# Redesigning an antibody against a plasmid stabilization protein

A tyrosine lies among hydrophobic and basic side chains on a largely helical face of the target, a plasmid stabilization system family protein from Burkholderiales. An antibody Fv directed at this face was modified in successive trials. All structures and binding changes were computed by a model rather than measured.

Target sequence: MSHKVVFLQTAVDDLHEIRRYIRKHFTQTTWLNAYSKIKKAILKLEQFPNAGHALPELPVTHFMEIVAVKNRVIYEVIGDRVYIHIICDARQDFKTKLSRRPVRMLRP

Starting design: VH: EVQLVQSGAEVKKPGASVKVSCKASGYTFTGQAMHWVRQAPGQGLEWIGGIIPGDGKTIYRRKFQGRVTMTADTSTSTVYMELSSLRSEDTAVYYCARDDGDALDYWGQGTLVTVSS VL: DVQVTQSPSSLSASVGDRVTITCRSSQSDPFDAVMADLSWYLHKPGKAPQLLIYEASKRASGVPDRFSGSGSGTDFTLTISSLQPEDFATYYCMQDLAMIPTFGQGTKVEIK

Here is the predicted structure of the unmutated complex.
């Protein structure tokens, strides 16, 4: 059964930061291949929702991550939905990004 | 307060060139992209291209590639758009607009360019 | 290329009416929809265009709260909750996927 990817507001904000960067620096050419790869990796979770692995920072939660073109994509699977929470550069301070965001804990 | 003040109206013959200026004030000129958008009579808005004043990097809509040149003078906080090989279809009001990274948030007053024989 | 189509092309309304303008984009997947967030502009003859809404629903600074935007994916709406005499204008949506701005064809709102 296929899942549906849903971008939570925190992930929307992360994507808008990327868009702001591209628009401020005219990095469109550099980003075209990276953009396509990141998109494909996230949308592939619709077929393979368990492709990610546990977060090293939060090993006892149900949050998972995939890495695409040096970006960490933090998500959770609830029912038939894949909720995307955070998209951040793998070199960024993840704990700082997490502390600015509500983290929803759900039980099966 | 952000202001974008453009040069005055121009009348040109087909085949000529026009250079429109846009003087910016009220923000860090080199930190924001500037775009050019036009409106021909009876038509909608059409994006032409943009420039990053700090490094001079440009992007042009393919339709205008080869006929348009955008430049910036950081000492006067002014961007320029030059359109060459003018045709009657280039008759339009030309706007500069600042890109704050989210949208085109401030616009110049417009410059009418009329191309007529 | 992204195609952006507005509906209607024009409308007539009275002061106090609720006005709804729609914008449809050819971009449809959820990632592209977020990256190509839609903005709305107001344009009066002889004046510069004015930003009303960005990121589909966020009101720009100084824009009256009678203007609201909604929608996601391919379908977006600008609503004027109570039309005022100063609101007759042409309205444009714009979508900017991968940094190439594309305007809709415009919707002329006439006060009658």
């Amino acid at each position: 059964m296929s899942h549906k990817v849903v971008f939570l507001q925190t992930a929307v904000d992360d994507l808008h930061e990327i868009r702001r960067y591209i628009r401020k620096h005219f990095t469109q050419t550099t980003w075209l291949n990276a953009y396509s790869k990141i998109k494909k990796a996230i949308l592939k979770l619709e077929q393979f929702p368990n492709a990610g692995h546990a977060l090293p920072e939060l090993p006892v939660t149900h949050f998972m991550e995939i890495v695409a073109v040096k970006n960490r994509v933090i998500y959770e699977v609830i029912g038939d939905r894949v909720y995307i929470h955070i998209i951040c550069d793998a070199r960024q301070d993840f704990k700082t990004k997490l502390s600015r965001r509500p983290v929803r804990m759900l039980r099966p | 307060e952000v202001q974008l003040v453009q040069s005055g109206a121009e009348v040109k013959k087909p085949g000529a060139s026009v250079k429109v200026s846009c003087k910016a004030s009220g923000y860090t000129f080199t930190g924001q992209a500037m775009h050019w958008v036009r409106q021909a009579p009876g038509q909608g808005l059409e994006w032409i291209g943009g420039i990053i004043p700090g490094d001079g990097k440009t992007i042009y809509r393919r339709k205008f590639q080869g006929r348009v040149t955008m430049t910036a003078d950081t000492s006067t906080s002014t961007v320029y758009m030059e359109l060459s090989s003018l045709r009657s279809e280039d008759t339009a009001v030309y706007y500069c607009a600042r890109d704050d990274g989210d949208a085109l948030d401030y616009w110049g007053q417009g410059t009418l360019v009329t191309v007529s024989s | 290329d992204v195609q952006v189509t507005q509906s209607p092309s024009s409308l007539s309304a009275s002061v106090g009416d609720r006005v709804t303008i729609t914008c449809r984009s050819s971009q449809s997947d959820p990632f592209d929809a977020v990256m190509a967030d839609l903005s709305w502009y107001l344009h009066k003859p002889g004046k510069a265009p004015q930003l009303l809404i960005y990121e589909a629903s966020k009101r720009a600074s100084g824009v009256p709260d009678r203007f609201s935007g909604s929608g996601s994916g391919t379908d977006f709406t600008l609503t004027i909750s109570s039309l005022q005499p100063e609101d007759f204008a042409t309205y444009y949506c714009m979508q900017d996927l991968a940094m190439i701005p594309t305007f809709g064809q415009g919707t002329k709102v006439e006060i009658k």

Numbering is sequential along each chain. Antibody residues are labelled heavy-chain or light-chain.

At the start, CDR-L1 placed light-chain F31 against target F7, L15, Y35, I38, K39 and I42. Acidic antibody side chains paired with target R19, R20, R23 and K39, while CDR-H1 and CDR-H2 gathered around target F26.

## Trial 1: Heavy-chain A103D

The heavy-chain A103D variant was predicted to bind more tightly than the starting design, and was carried forward. In CDR-H3, alanine had grazed target R23, whereas aspartate made no lasting contact. Contacts did not explain the gain, although negative charge may suit this arginine-rich surface.

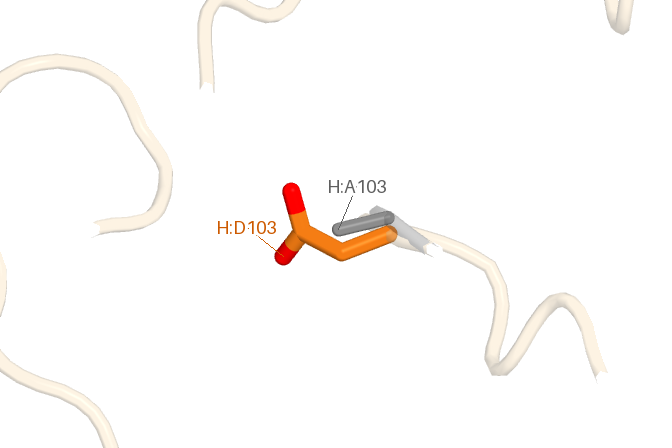
Heavy-chain A103D, with the old side chain in gray and the new in orange; target residues, blue in other close-ups, are too distant to appear. Throughout, dashed lines are the polar contacts of just the one model drawn; the text counts only contacts that most of the models share.

## Trial 2: Heavy-chain Q32S/K57Q, light-chain D37V/D96Y

With heavy-chain Q32S/K57Q and light-chain D37V/D96Y, predicted binding rose sharply, and all were kept. Heavy-chain K57 in CDR-H2 had by now lost steady contact, but glutamine there hydrogen-bonded to target T29. Light-chain position 37 exchanged packing against target R19 for a light touch on H16.

Light-chain position 96, in CDR-L3, went from brushing target R23 to brushing Q28. That glutamine also touched the previously unengaged heavy-chain position 32 and gained hydrogen bonds with heavy-chain D99 and the A33 backbone. This polar network plausibly helped, though no single substitution could be credited.

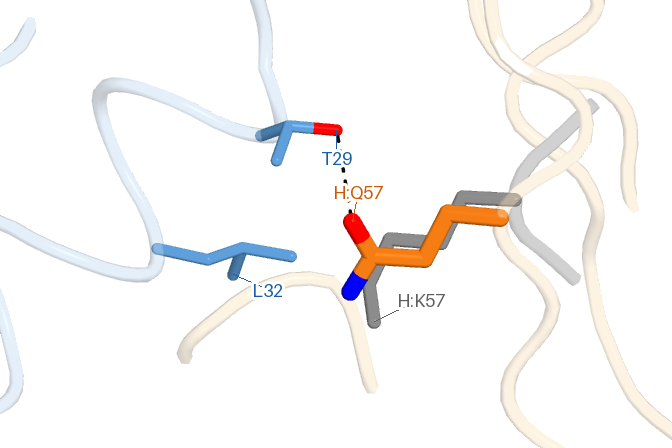
Heavy-chain K57Q with target T29 and L32.

## Trial 3: Heavy-chain I52V/G101H, light-chain D32L/Y96F

Our model estimated that heavy-chain I52V/G101H with light-chain D32L/Y96F greatly diminished binding. Leucine could not reproduce light-chain D32's hydrogen bond to target Y35 or its salt bridge to K39. Heavy-chain V52 and light-chain F96 lost their predecessors' contacts with target Q28, and heavy-chain H101 made only glancing contacts. These losses apparently outweighed new salt bridges to target R23, and the set was discarded.

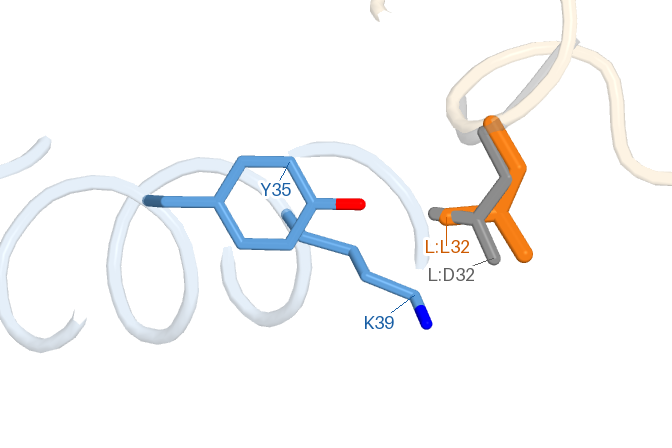
Light-chain D32L with target Y35 and K39.

## Trial 4: Light-chain V34M/M99W

The light-chain V34M/M99W variant was expected to bind less tightly than the best design so far, and was dropped. Both larger side chains reached further, light-chain M34 to target L15 and light-chain W99 to target Q28. However, Q28 lost its hydrogen bonds to heavy-chain A33 and D99, suggesting that extra packing came at the expense of the polar network.

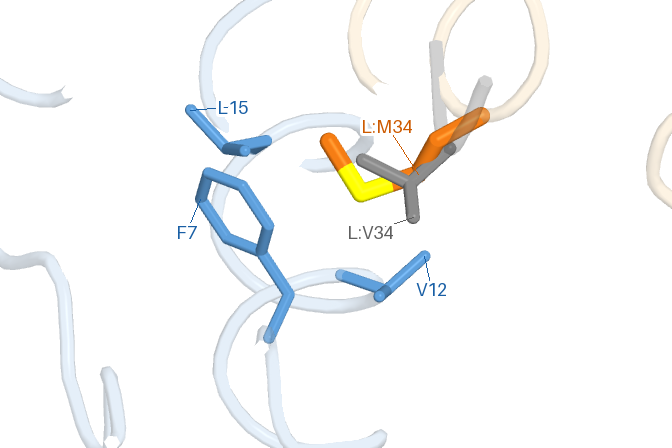
Light-chain V34M with target F7, V12 and L15.

## Trial 5: Heavy-chain A33K/I52H, light-chain F31W/A98Y

When heavy-chain A33K/I52H and light-chain F31W/A98Y were introduced, computed binding fell steeply. The pose shifted, and both heavy-chain positions left target Q28 for F26. Both light-chain positions stopped packing against target Y35, and the hydrogen bonds to target T29 disappeared. The combined bulk may not have fitted the earlier arrangement, and none of it was retained.

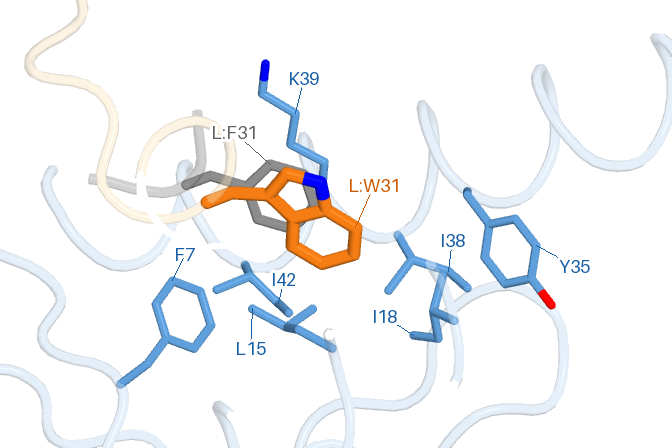
Light-chain F31W with target residues including F7, L15, Y35 and I42.

## Trial 6: Heavy-chain G31D

The model estimated that heavy-chain G31D left binding essentially unchanged, so it was not adopted. This CDR-H1 glycine had only skimmed target R23, and aspartate found no stable partner. Negative charge evidently did not help everywhere.

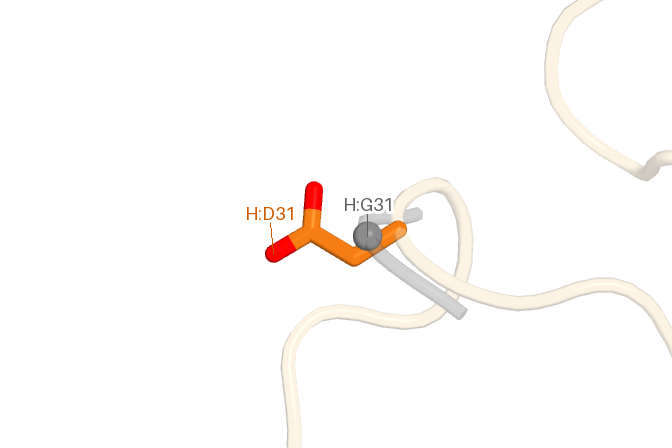
Heavy-chain G31D, with no target residue near enough to draw.

## Trial 7: Heavy-chain D55N, light-chain Y96S

The variant with heavy-chain D55N and light-chain Y96S was predicted to bind far less tightly, and was set aside. In CDR-H2, asparagine preserved aspartate's hydrogen bond to target T29. The small serine lost tyrosine's slight contact with target Q28, which also lost its bond to heavy-chain D99. Removing the tyrosine was thus the likelier cause.

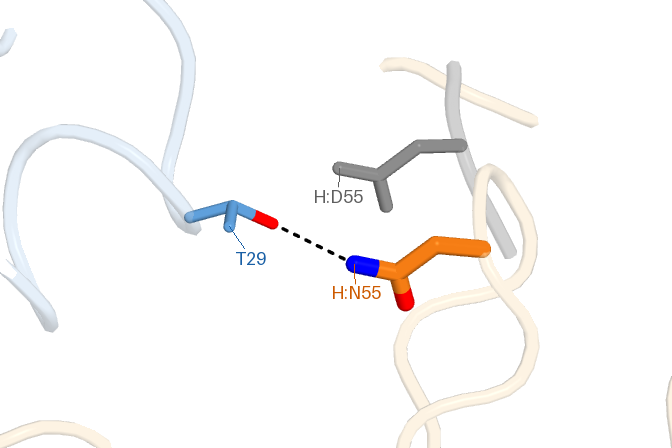
Heavy-chain D55N with target T29.

## Trial 8: Light-chain M99I

With light-chain M99I, predicted binding stayed about level, and methionine was retained. Either hydrophobic side chain in this CDR-L3 position rested against target L32. Salt bridges from heavy-chain D99 and D102 to target R23 appeared without evident benefit.

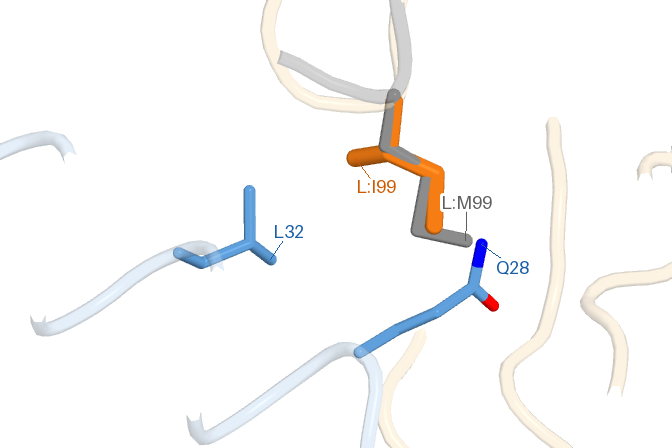
Light-chain M99I with target Q28 and L32.

## Trial 9: Light-chain M99W

Our model estimated that light-chain M99W alone diminished binding, and it was rejected. Tryptophan lay against target L32 as methionine had, so the contacts offered no explanation. Since isoleucine was tolerated, the large, rigid ring may have fitted poorly, here and in trial 4.

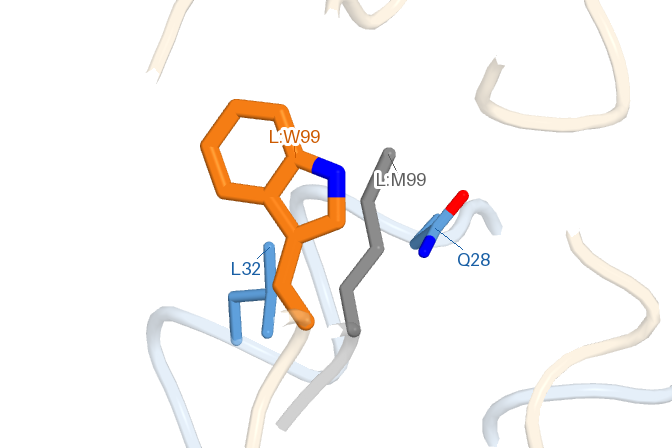
Light-chain M99W with target Q28 and L32.

## Trial 10: Heavy-chain D55T, light-chain Y96A

The combination of heavy-chain D55T and light-chain Y96A was expected to bind much more weakly, and was discarded. Threonine stayed near target T29 without aspartate's hydrogen bond, and alanine lost tyrosine's touch on target Q28. Either loss could have mattered.

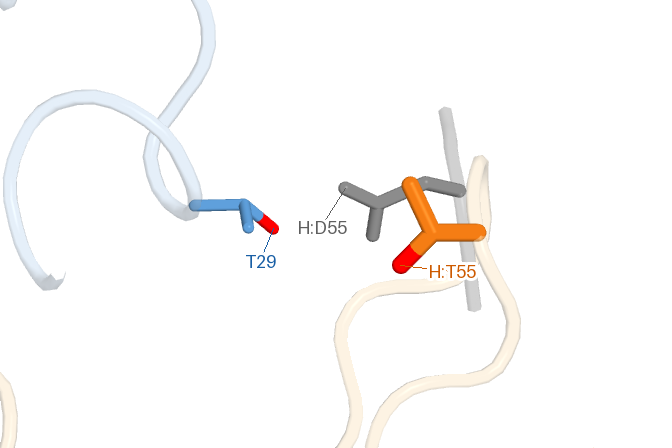
Heavy-chain D55T with target T29.

## Trial 11: Heavy-chain G31Q/D55N

After heavy-chain G31Q/D55N, computed binding hardly moved, and neither substitution was kept. Glutamine gave up glycine's marginal contact with target R23, while asparagine again bonded to target T29. This tolerance of D55N strengthened the case against light-chain Y96S in trial 7.

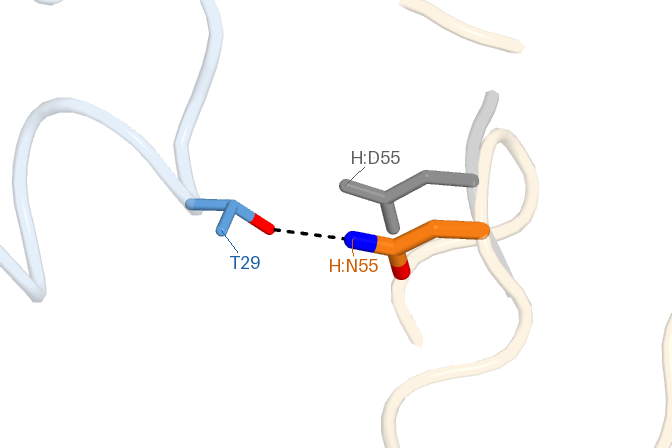
Heavy-chain D55N beside target T29.

## Trial 12: Heavy-chain G31E

By the model's estimate, heavy-chain G31E did not appreciably change binding, so glycine remained. Like aspartate and glutamine, glutamate lost the faint contact with target R23 and formed no other, suggesting that these side chains had little to engage.

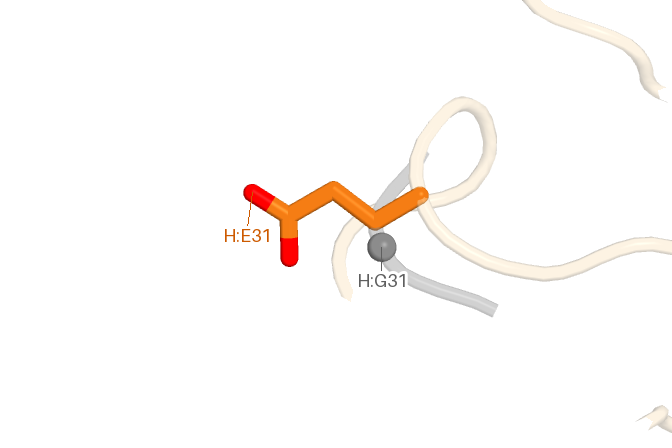
Heavy-chain G31E, with no target residue within drawing range.

## Trial 13: Heavy-chain G31P/I59L/D102E, light-chain V34W

The variant carrying heavy-chain G31P/I59L/D102E and light-chain V34W was predicted to bind far less tightly, and was dropped. In the heavy chain, P31 grazed target Q28, L59 lost touch with target L32, and E102 kept the salt bridge to target R19 while adding one to R23.

Light-chain W34 still met target V12 but lost valine's packing against F7 and backbone hydrogen bond to H16. Light-chain D29 and P30 also left target L43. Tryptophan may have unseated CDR-L1, although it was not tested alone.

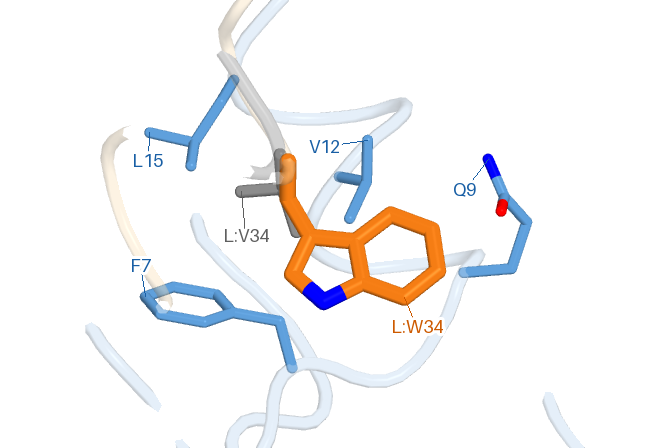
Light-chain V34W with target F7, Q9, V12 and L15.

## Trial 14: Light-chain F31L

With light-chain F31L, predicted binding held roughly steady, and phenylalanine stayed. Leucine still contacted target F7, L15, Y35, I38 and K39, but not I42 or L43. Neighbouring residues also lost hold of L43, and light-chain D29 lost its salt bridge to target K39. Covering the centre of this hydrophobic patch seemed sufficient.

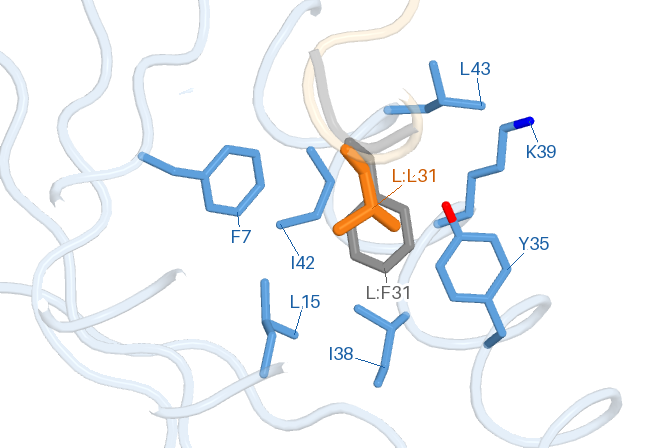
Light-chain F31L with target F7, L15, Y35, I38, K39, I42 and L43.

## Trial 15: Heavy-chain G101S, light-chain D29N

Our model estimated that heavy-chain G101S with light-chain D29N boosted binding, and both were carried forward. Glycine had merely brushed target R19 and R23, whereas serine hydrogen-bonded to R19 through both backbone and hydroxyl. Light-chain N29 remained against target L43 but, being neutral, gave up the salt bridge to K39.

Elsewhere, heavy-chain G31 formed a backbone-to-backbone hydrogen bond with target Q28, and heavy-chain S32 and D99 engaged target R23. The richer polar network was a plausible cause, but the substitutions were not separated.

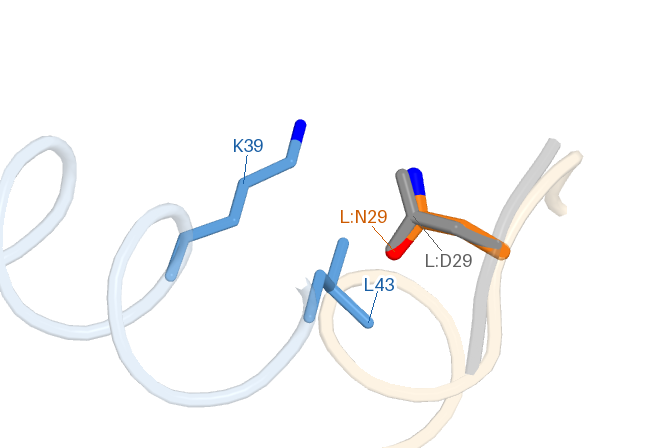
Light-chain D29N with target K39 and L43.

## Trial 16: Heavy-chain S32Q/Q57T/D99W, light-chain Y96H

When heavy-chain S32Q/Q57T/D99W and light-chain Y96H were made, computed binding fell below that of the best design so far. Target R23 lost its hydrogen bond to heavy-chain position 32 and its salt bridge to position 99, where tryptophan offered only a backbone bond to target Q28. Heavy-chain position 57 remained peripheral. Light-chain H96 lacked the hydrogen bond that tyrosine by then made to Q28. The thinner network probably explained the decline, and the set was rejected.

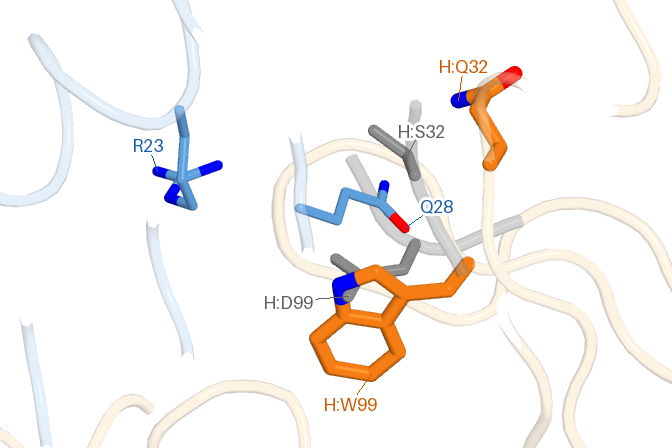
Heavy-chain D99W and S32Q with target R23 and Q28.

## The resulting design

The best design came from trial 15 and carried heavy-chain Q32S/K57Q/G101S/A103D and light-chain D29N/D37V/D96Y. It was predicted to bind far better than the starting design, with a confidently modelled interface.

Final design: VH: EVQLVQSGAEVKKPGASVKVSCKASGYTFTGSAMHWVRQAPGQGLEWIGGIIPGDGQTIYRRKFQGRVTMTADTSTSTVYMELSSLRSEDTAVYYCARDDSDDLDYWGQGTLVTVSS VL: DVQVTQSPSSLSASVGDRVTITCRSSQSNPFDAVMAVLSWYLHKPGKAPQLLIYEASKRASGVPDRFSGSGSGTDFTLTISSLQPEDFATYYCMQYLAMIPTFGQGTKVEIK

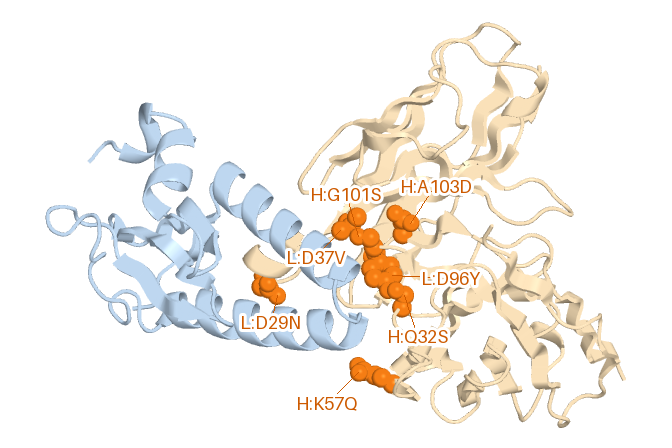
The final complex, with the target in pale blue, the antibody in pale orange and side chains that differ from the start as orange spheres.

## What this target wants from a binder

Around target F7, L15 and Y35, the predictions favored a hydrophobic CDR-L1: phenylalanine or leucine at light-chain position 31, supported by V34 and M35, with acidic D32 meeting target Y35 and K39. Against target L32, they favored methionine or isoleucine at light-chain position 99.

Target R19, R20 and R23 were best met by carboxylates at heavy-chain D99 and D102 and light-chain E55, alongside small hydrogen-bonding residues at heavy-chain S32 and S101. Target Q28 was held by the CDR-H1 backbone, heavy-chain D99 and light-chain Y96, while target T29 accepted aspartate or asparagine at heavy-chain position 55.

The predictions argued against tryptophan at light-chain position 99. On the less direct evidence of combined substitutions, they also disfavored replacing light-chain Y96 or D32, crowding CDR-L1 with tryptophan, and disturbing the hydrogen bonds around target Q28.